Designing a helical minibinder for a CARD domain

The target was a CARD domain-containing protein; CARDs are small helical bundles that mediate protein interactions.

Target sequence: MDQRARSYLLQNRQALESDIKTSYIMDHMIADDTLTVMEEEKVKAQTTQKERAAMLLKLIIAKDNYAYISFYNALQQEGYKDLAALLQDGLPIISPSNKNNSEDGITSYG

Starting design: QHLSRAEVEALLARLRAEKREYQAIYRAIVARINAAEARIAEDGDEEAEEEFRRLKIEEREVLTLNRRVFIEIEAAEQQLQ

This is the structural model for those sequences.
């Protein structure tokens, strides 16, 4: 994961951990192939909402730029607009691999 | 009721193709939701608000289908061990 993207997750960790409910967020990430069912089970094994959110963030931070974008999308889809806004400037640029076919500041998603 | 290795591999190929199809549908729904949200934020468009509500239902449905297929893939992969 880009250092900028990782930095945005770490800077906002407390807000993310205190506010998010992980189950619907994980559904989006599984659909994007950025989270596995085994990883979801690891998150669900945590006892409290805060601990589940912390485990999910720990898993995401260890992943690639696609996982950051997928998590951002999941926050938006599940109504966490204020939290998504905190992460917006950290969105990595996914070059389509000298596939400069995408003209947007945000490339096509995974 | 044992499937042969070849039969399990054929099942996996079908399930993976089905999962790819659900992922494509999911991404199309998300793009339409995002477009509807932009219209709502810009104008308070009532037609866009109704489309947003319908798309959220469709989004939840495709997420459920994708999860079921993913579980079936995982079970079939275990049979190959």
């Amino acid at each position: 994961m880009d250092q900028r993207a990782r930095s945005y997750l770490l800077q906002n960790r407390q807000a993310l951990e205190s506010d998010i409910k992980t189950s619907y967020i994980m559904d989006h990430m599984i659909a994007d192939d950025t989270l596995t069912v085994m990883e979801e089970e690891k998150v669900k094994a945590q006892t409290t909402q805060k601990e589940r959110a912390a485990m999910l963030l720990k898993l995401i931070i260890a992943k690639d730029n696609y996982a950051y974008i997928s998590f951002y999308n999941a926050l938006q889809q599940e109504g966490y607009k204020d939290l998504a806004a905190l992460l917006q400037d950290g969105l990595p640029i996914i070059s389509p691999s000298n596939k400069n076919n995408s003209e947007d500041g945000i490339t096509s998603y995974g | 009721q044992h499937l042969s290795r070849a039969e399990v591999e054929a099942l996996l190929a079908r399930l993976r193709a089905e999962k790819r199809e659900y992922q494509a549908i999911y991404r199309a729904i998300v793009a339409r939701i995002n477009a509807a949200e932009a219209r709502i934020a810009e104008d308070g468009d009532e037609e866009a608000e109704e489309e947003f509500r319908r798309l959220k239902i469709e989004e939840r449905e495709v997420l459920t289908l994708n999860r079921r297929v993913f579980i079936e893939i995982e079970a079939a992969e275990q049979q190959l061990q």

The site was mostly helical. The target offered acidic residues such as Asp27, Asp32, Asp33 and Glu40, polar His28, Asn73 and Gln77, and nonpolar Ile30, Ala31, Val37 and Met38. The 81-residue binder faced them with two helices. All structures and binding outcomes here were computed, and none was measured.

1. When K56L and L63Y were introduced together on helix 2, the predicted complex was far weaker. Binder Lys56 had hydrogen-bonded to the backbone of target Gln77, and Leu63 had rested against target Asp27 and His28. The candidate had no reliable pose, and neither substitution could be blamed individually.

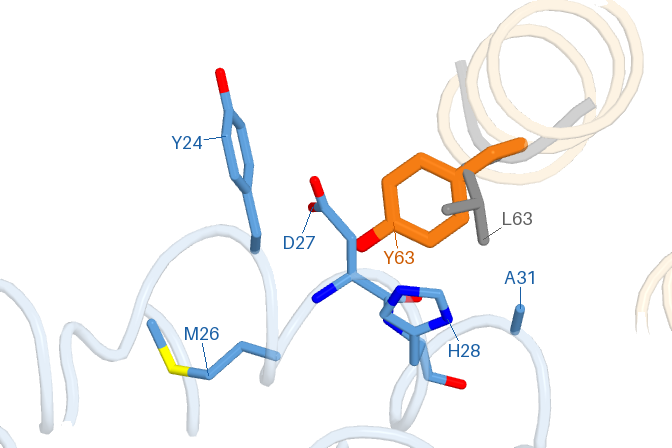
L63Y laid onto the earlier design's pose, with the old side chain gray, the new one orange and target residues, including Asp27, His28 and Ala31, blue. The close-ups each come from a single predicted structure, whose polar contacts are dashed; the description keeps to bonds found in a majority of the models.

2. With I33L adopted on helix 1, the target was predicted to be held more weakly. Both isomers only grazed target Gln77, so local contacts explained little. Elsewhere, binder Arg27 lost its salt bridge to target Asp32, perhaps through a small change in packing.

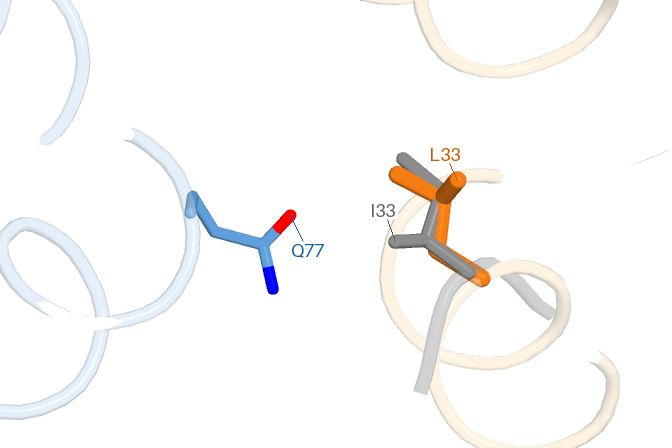
I33L beside target Gln77.

3. Checked computationally, Y26F on helix 1 looked like a major downgrade. Phenylalanine kept the ring's packing on target His28 and Ala31, but lacked the hydroxyl for tyrosine's hydrogen bonds to target His28 and Asn73. The salt bridge from binder Arg27 also went. Ring packing alone was apparently insufficient.

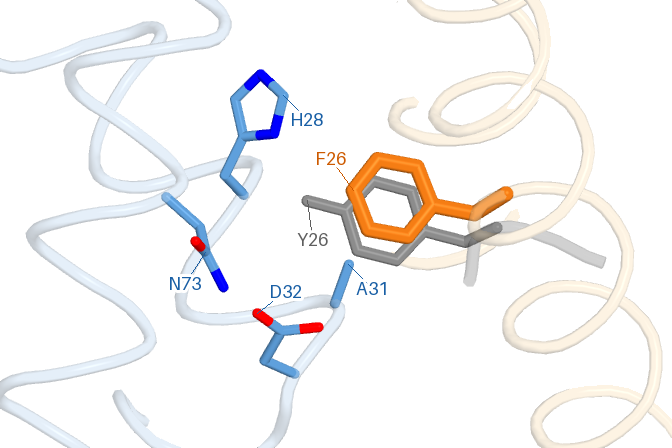
Y26F with target His28, Ala31, Asp32 and Asn73.

4. The K56Q candidate's affinity was estimated to be far lower than that of the running best. Lysine had donated a hydrogen bond to the backbone of target Gln77. Glutamine is also a donor, though shorter and neutral, yet no dependable pose emerged. This single substitution was enough to unsettle the model.

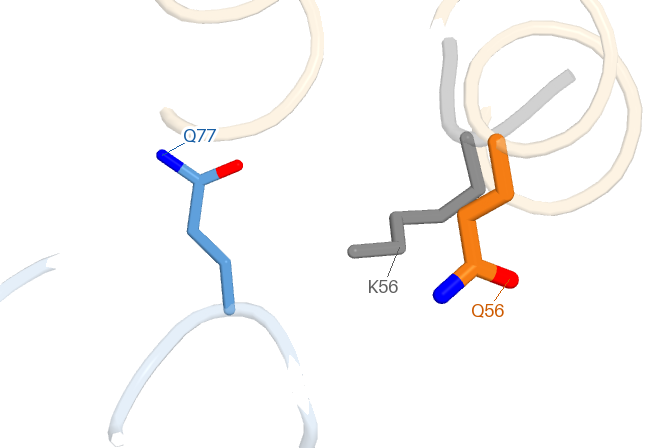
K56Q near target Gln77.

5. K19F, on helix 1, was predicted to underperform the running best by a wide margin. Lysine had formed a salt bridge with target Asp33, which phenylalanine cannot do. The binder took a different pose, with the ring just brushing target Tyr66, suggesting that the charge pair had helped position it.

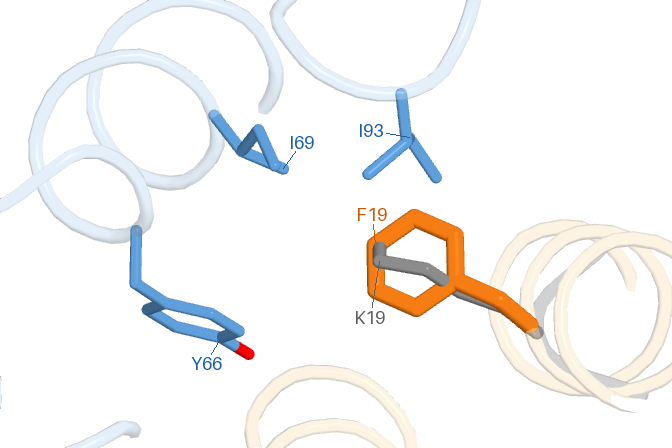
K19F with the old binder laid onto the new pose, showing target Tyr66, Ile69 and Ile93.

6. When E74H was introduced on helix 2, the modelled complex was tighter. Glutamate had hardly reached target Val37 and Met38, whereas histidine settled against Val37. A largely neutral ring probably suited this nonpolar patch better than a carboxylate. This candidate became the running best.

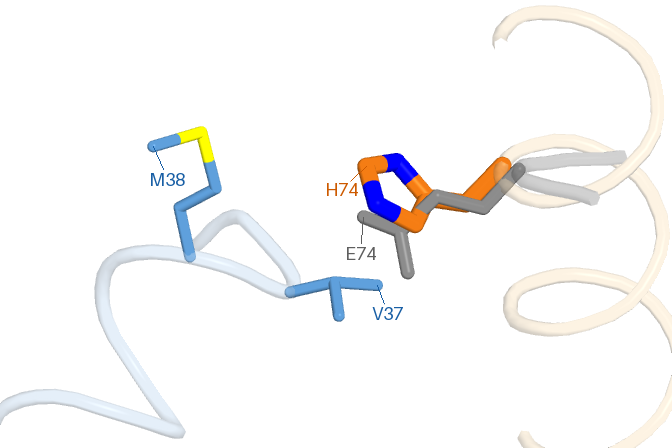
E74H with target Val37 and Met38.

7. With L63F adopted, the predicted hold on the target was weaker. Phenylalanine kept leucine's contacts with target Asp27 and His28 and added Ala31. However, binder Gln23 lost its hydrogen bond to the backbone of target Ala31, binder Arg60 its salt bridge to target Asp27, and binder Phe70 its packing on target Ile30. The larger ring may have disturbed the surrounding fit.

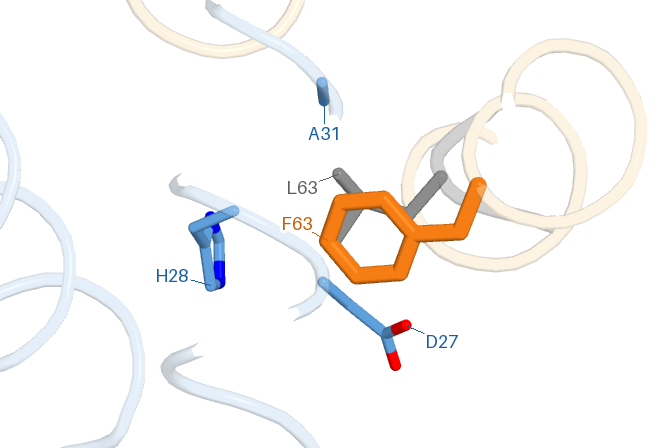
L63F with target Asp27, His28 and Ala31.

8. In the calculations, R60N on helix 2 looked like a downgrade. Arginine had lain against target Tyr24 and formed salt bridges with target Asp27 and Glu78. Short, neutral asparagine made no lasting contact, presumably lacking the reach and charge for this acidic surface.

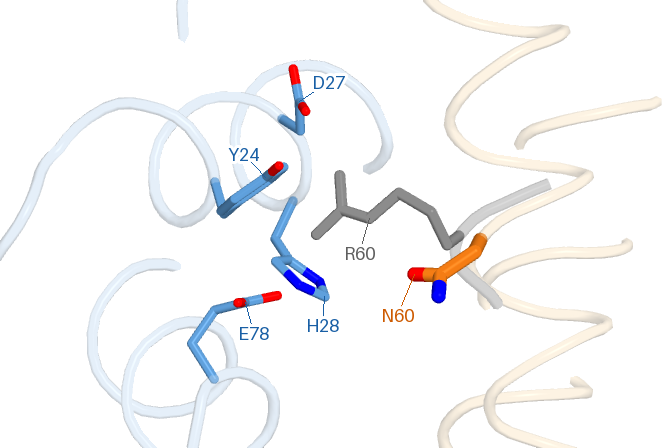
R60N with target Tyr24, Asp27, His28 and Glu78.

9. The K56R candidate's estimated affinity was far below that of the running best. Arginine preserved both the positive charge and the hydrogen bond to the backbone of target Gln77, so the contacts did not explain the drop. Lysine's slimmer tip may simply have fitted better.

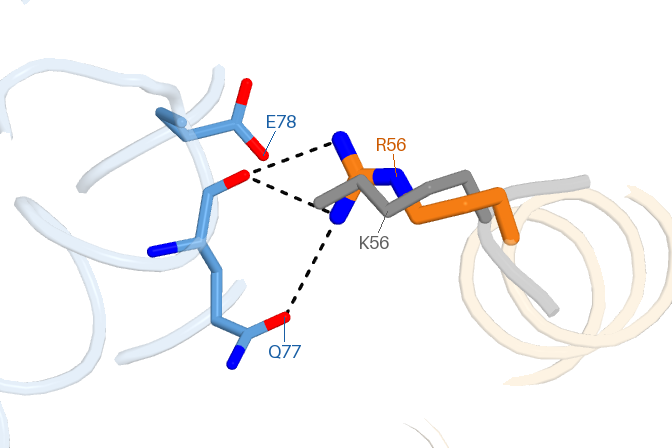
K56R with target Gln77 and Glu78.

10. V30A, on helix 1, stood far behind the running best in the predictions. Valine had lightly touched target Asn73 and Gln77, and alanine grazed only Gln77. So small a contact change hardly accounted for the result, although valine may have filled space that supported its neighbours.

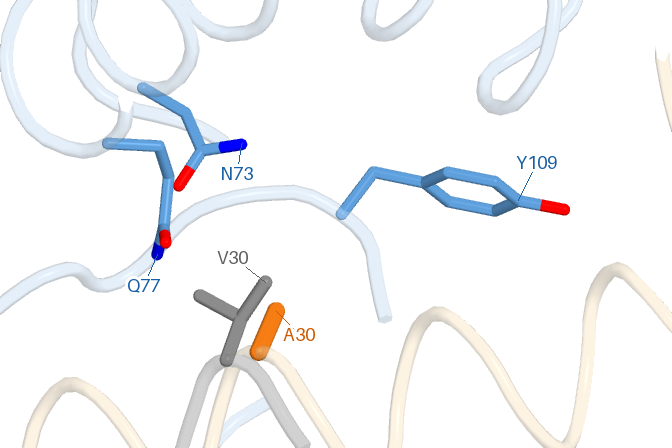
V30A with target Asn73, Gln77 and Tyr109.

11. When E59D was introduced on helix 2, the computed complex was weaker. Glutamate had lain against target His28 and Gln77, near the like charge of target Glu78. Aspartate, one carbon shorter, kept the negative charge but only skimmed His28. Whether the lost packing caused the decline was unclear.

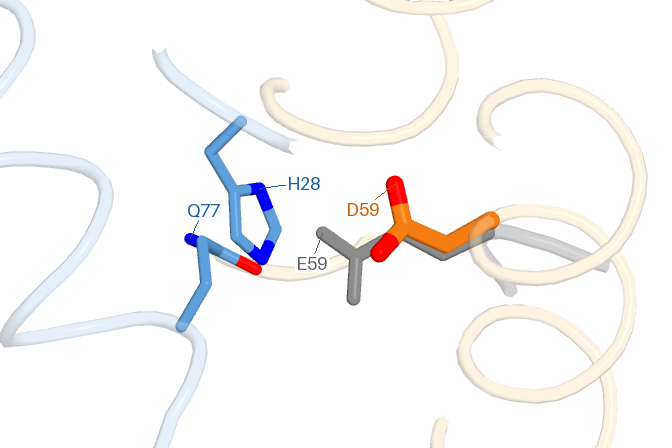
E59D with target His28 and Gln77.

12. With Y26N adopted, the target was expected to be held much more weakly. Asparagine kept neither tyrosine's hydrogen bonds to target His28 and Asn73 nor its packing on His28 and Ala31. Together with Y26F, this suggested that the position needed both the ring and the hydroxyl at its tip.

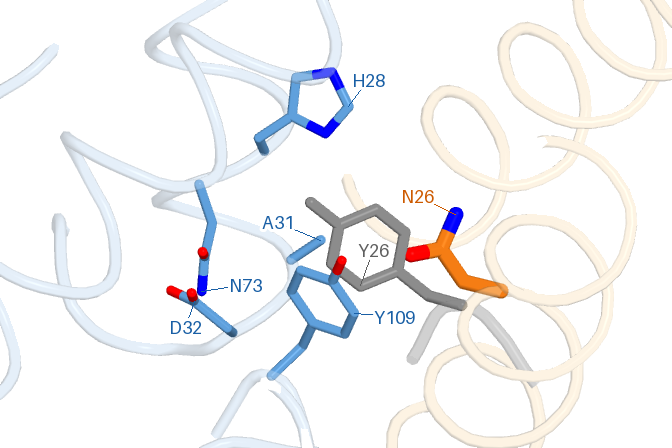
Y26N with target His28, Ala31, Asp32 and Asn73.

13. Modelled together, L63F and N66S on helix 2 looked like an upgrade. Phenylalanine again added target Ala31 to leucine's contacts, and serine touched Ala31 as asparagine had. Binder Tyr26, Arg67 and Phe70 gained packing on target Asp32, Ile30 and Met38, respectively. Binder Gln23 lost its hydrogen bonds to target Ala31 and Asp33, and binder Arg60 its salt bridge to target Asp27. Since L63F alone had fared worse on the same background, the smaller serine may have made room for the ring, but N66S was never tried alone. Both substitutions joined E74H in the running best.

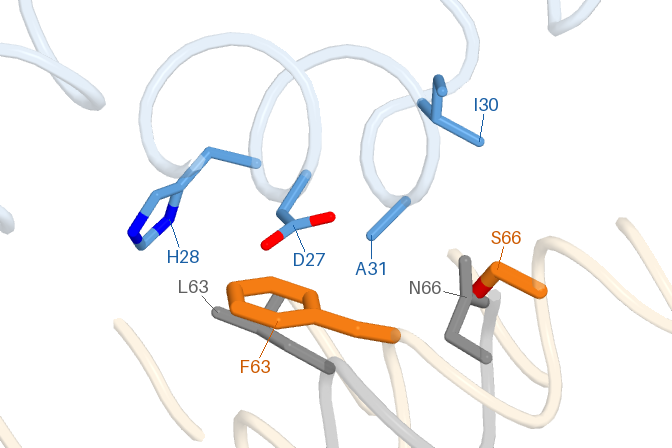
L63F and N66S with target Asp27, His28, Ile30 and Ala31.

14. The K56T candidate's affinity was estimated to be much lower than that of the running best. Short threonine lost the bond to the backbone of target Gln77, and the pose shifted. Binder Gln23 regained its hydrogen bonds and Phe70 its contact with target Ile30. However, binder Tyr26 lost its contacts with target Asp32 and Asn73, and binder Glu59 left target His28. Lysine seemed to help set the pose.

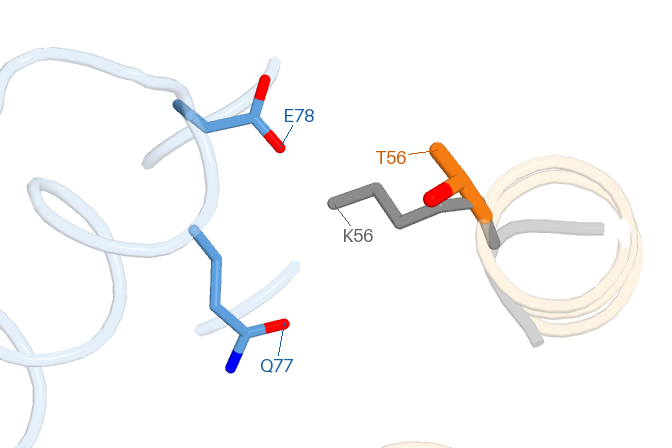
K56T with target Gln77 and Glu78.

15. E59V was predicted to roughly match the running best and was not kept. Valine gave up glutamate's packing on target His28 and made no persistent contact, but it also removed a negative charge near target Glu78. These effects may have cancelled, whereas aspartate had lost packing while keeping the charge.

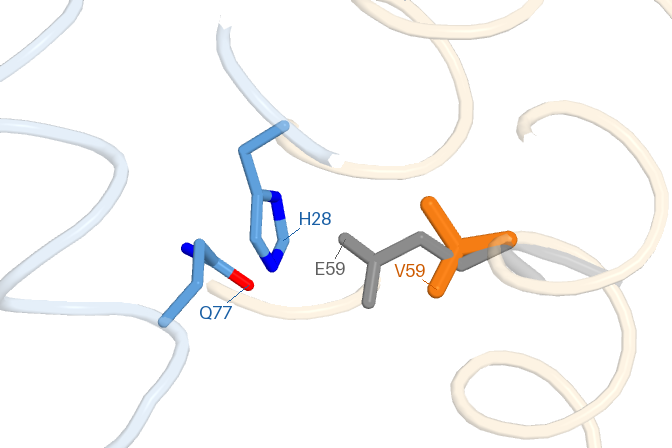
E59V with target His28 and Gln77.

16. When F70H was introduced on helix 2, the predicted complex was tighter. Phenylalanine had covered target Thr36, Val37 and Met38. Histidine lay against target Ile30, Asp33 and Val37 and hydrogen-bonded to the backbone of Ile30. Binder Ile71 gained packing on target Val37, while binder Arg67 lost its contact with target Ile30. A ring able to both pack and hydrogen-bond probably suited this partly polar spot, and the substitution was kept.

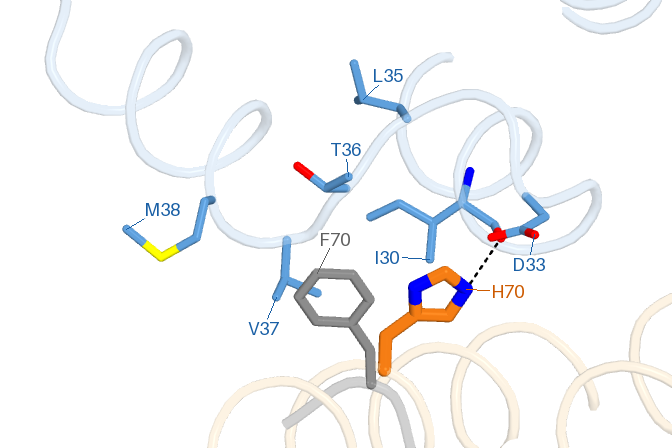
F70H with target Ile30, Asp33, Thr36, Val37 and Met38.

Candidate 16 was the best overall, carrying L63F, N66S, F70H and E74H. It was predicted to bind far better than the starting design, with a confidently modelled interface.

Final design: QHLSRAEVEALLARLRAEKREYQAIYRAIVARINAAEARIAEDGDEEAEEEFRRLKIEEREVFTLSRRVHIEIHAAEQQLQ

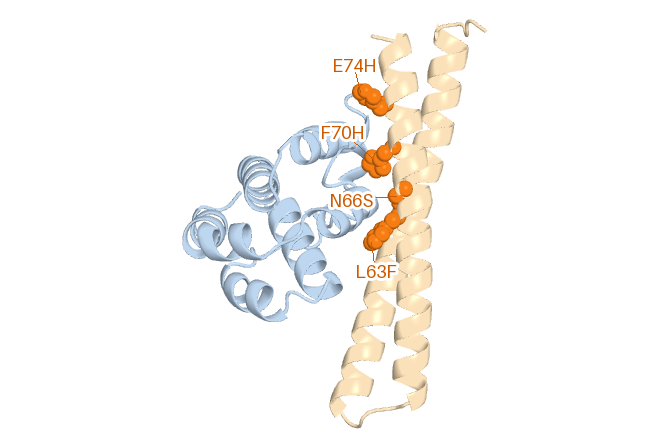
The whole final complex, with the target pale blue, the binder pale orange and side chains that differ from the start as orange spheres.

On helix 1, the predictions favored binder Lys19 pairing with target Asp33, and Tyr26 packing and hydrogen-bonding around target His28, Ala31 and Asn73. They also preferred Val30 and Ile33 near target Gln77. On helix 2, they favored Lys56 at the backbone of target Gln77, and arginine over asparagine at position 60, although Arg60 was no longer a steady contact in the final model. Binder Arg67 retained salt bridges to target Asp27 and Glu40 but was never varied.

The predicted gains all lay further along helix 2: phenylalanine at 63 paired with serine at 66 over target Ala31, and histidines at 70 and 74 along target Ile30, Val37 and Met38. Position 59 tolerated valine, but aspartate fared worse. The predictions argued against replacing binder Lys56, even with arginine, removing the charge at 19 or the hydroxyl at 26, shrinking Val30, and introducing Phe63 while Asn66 remained.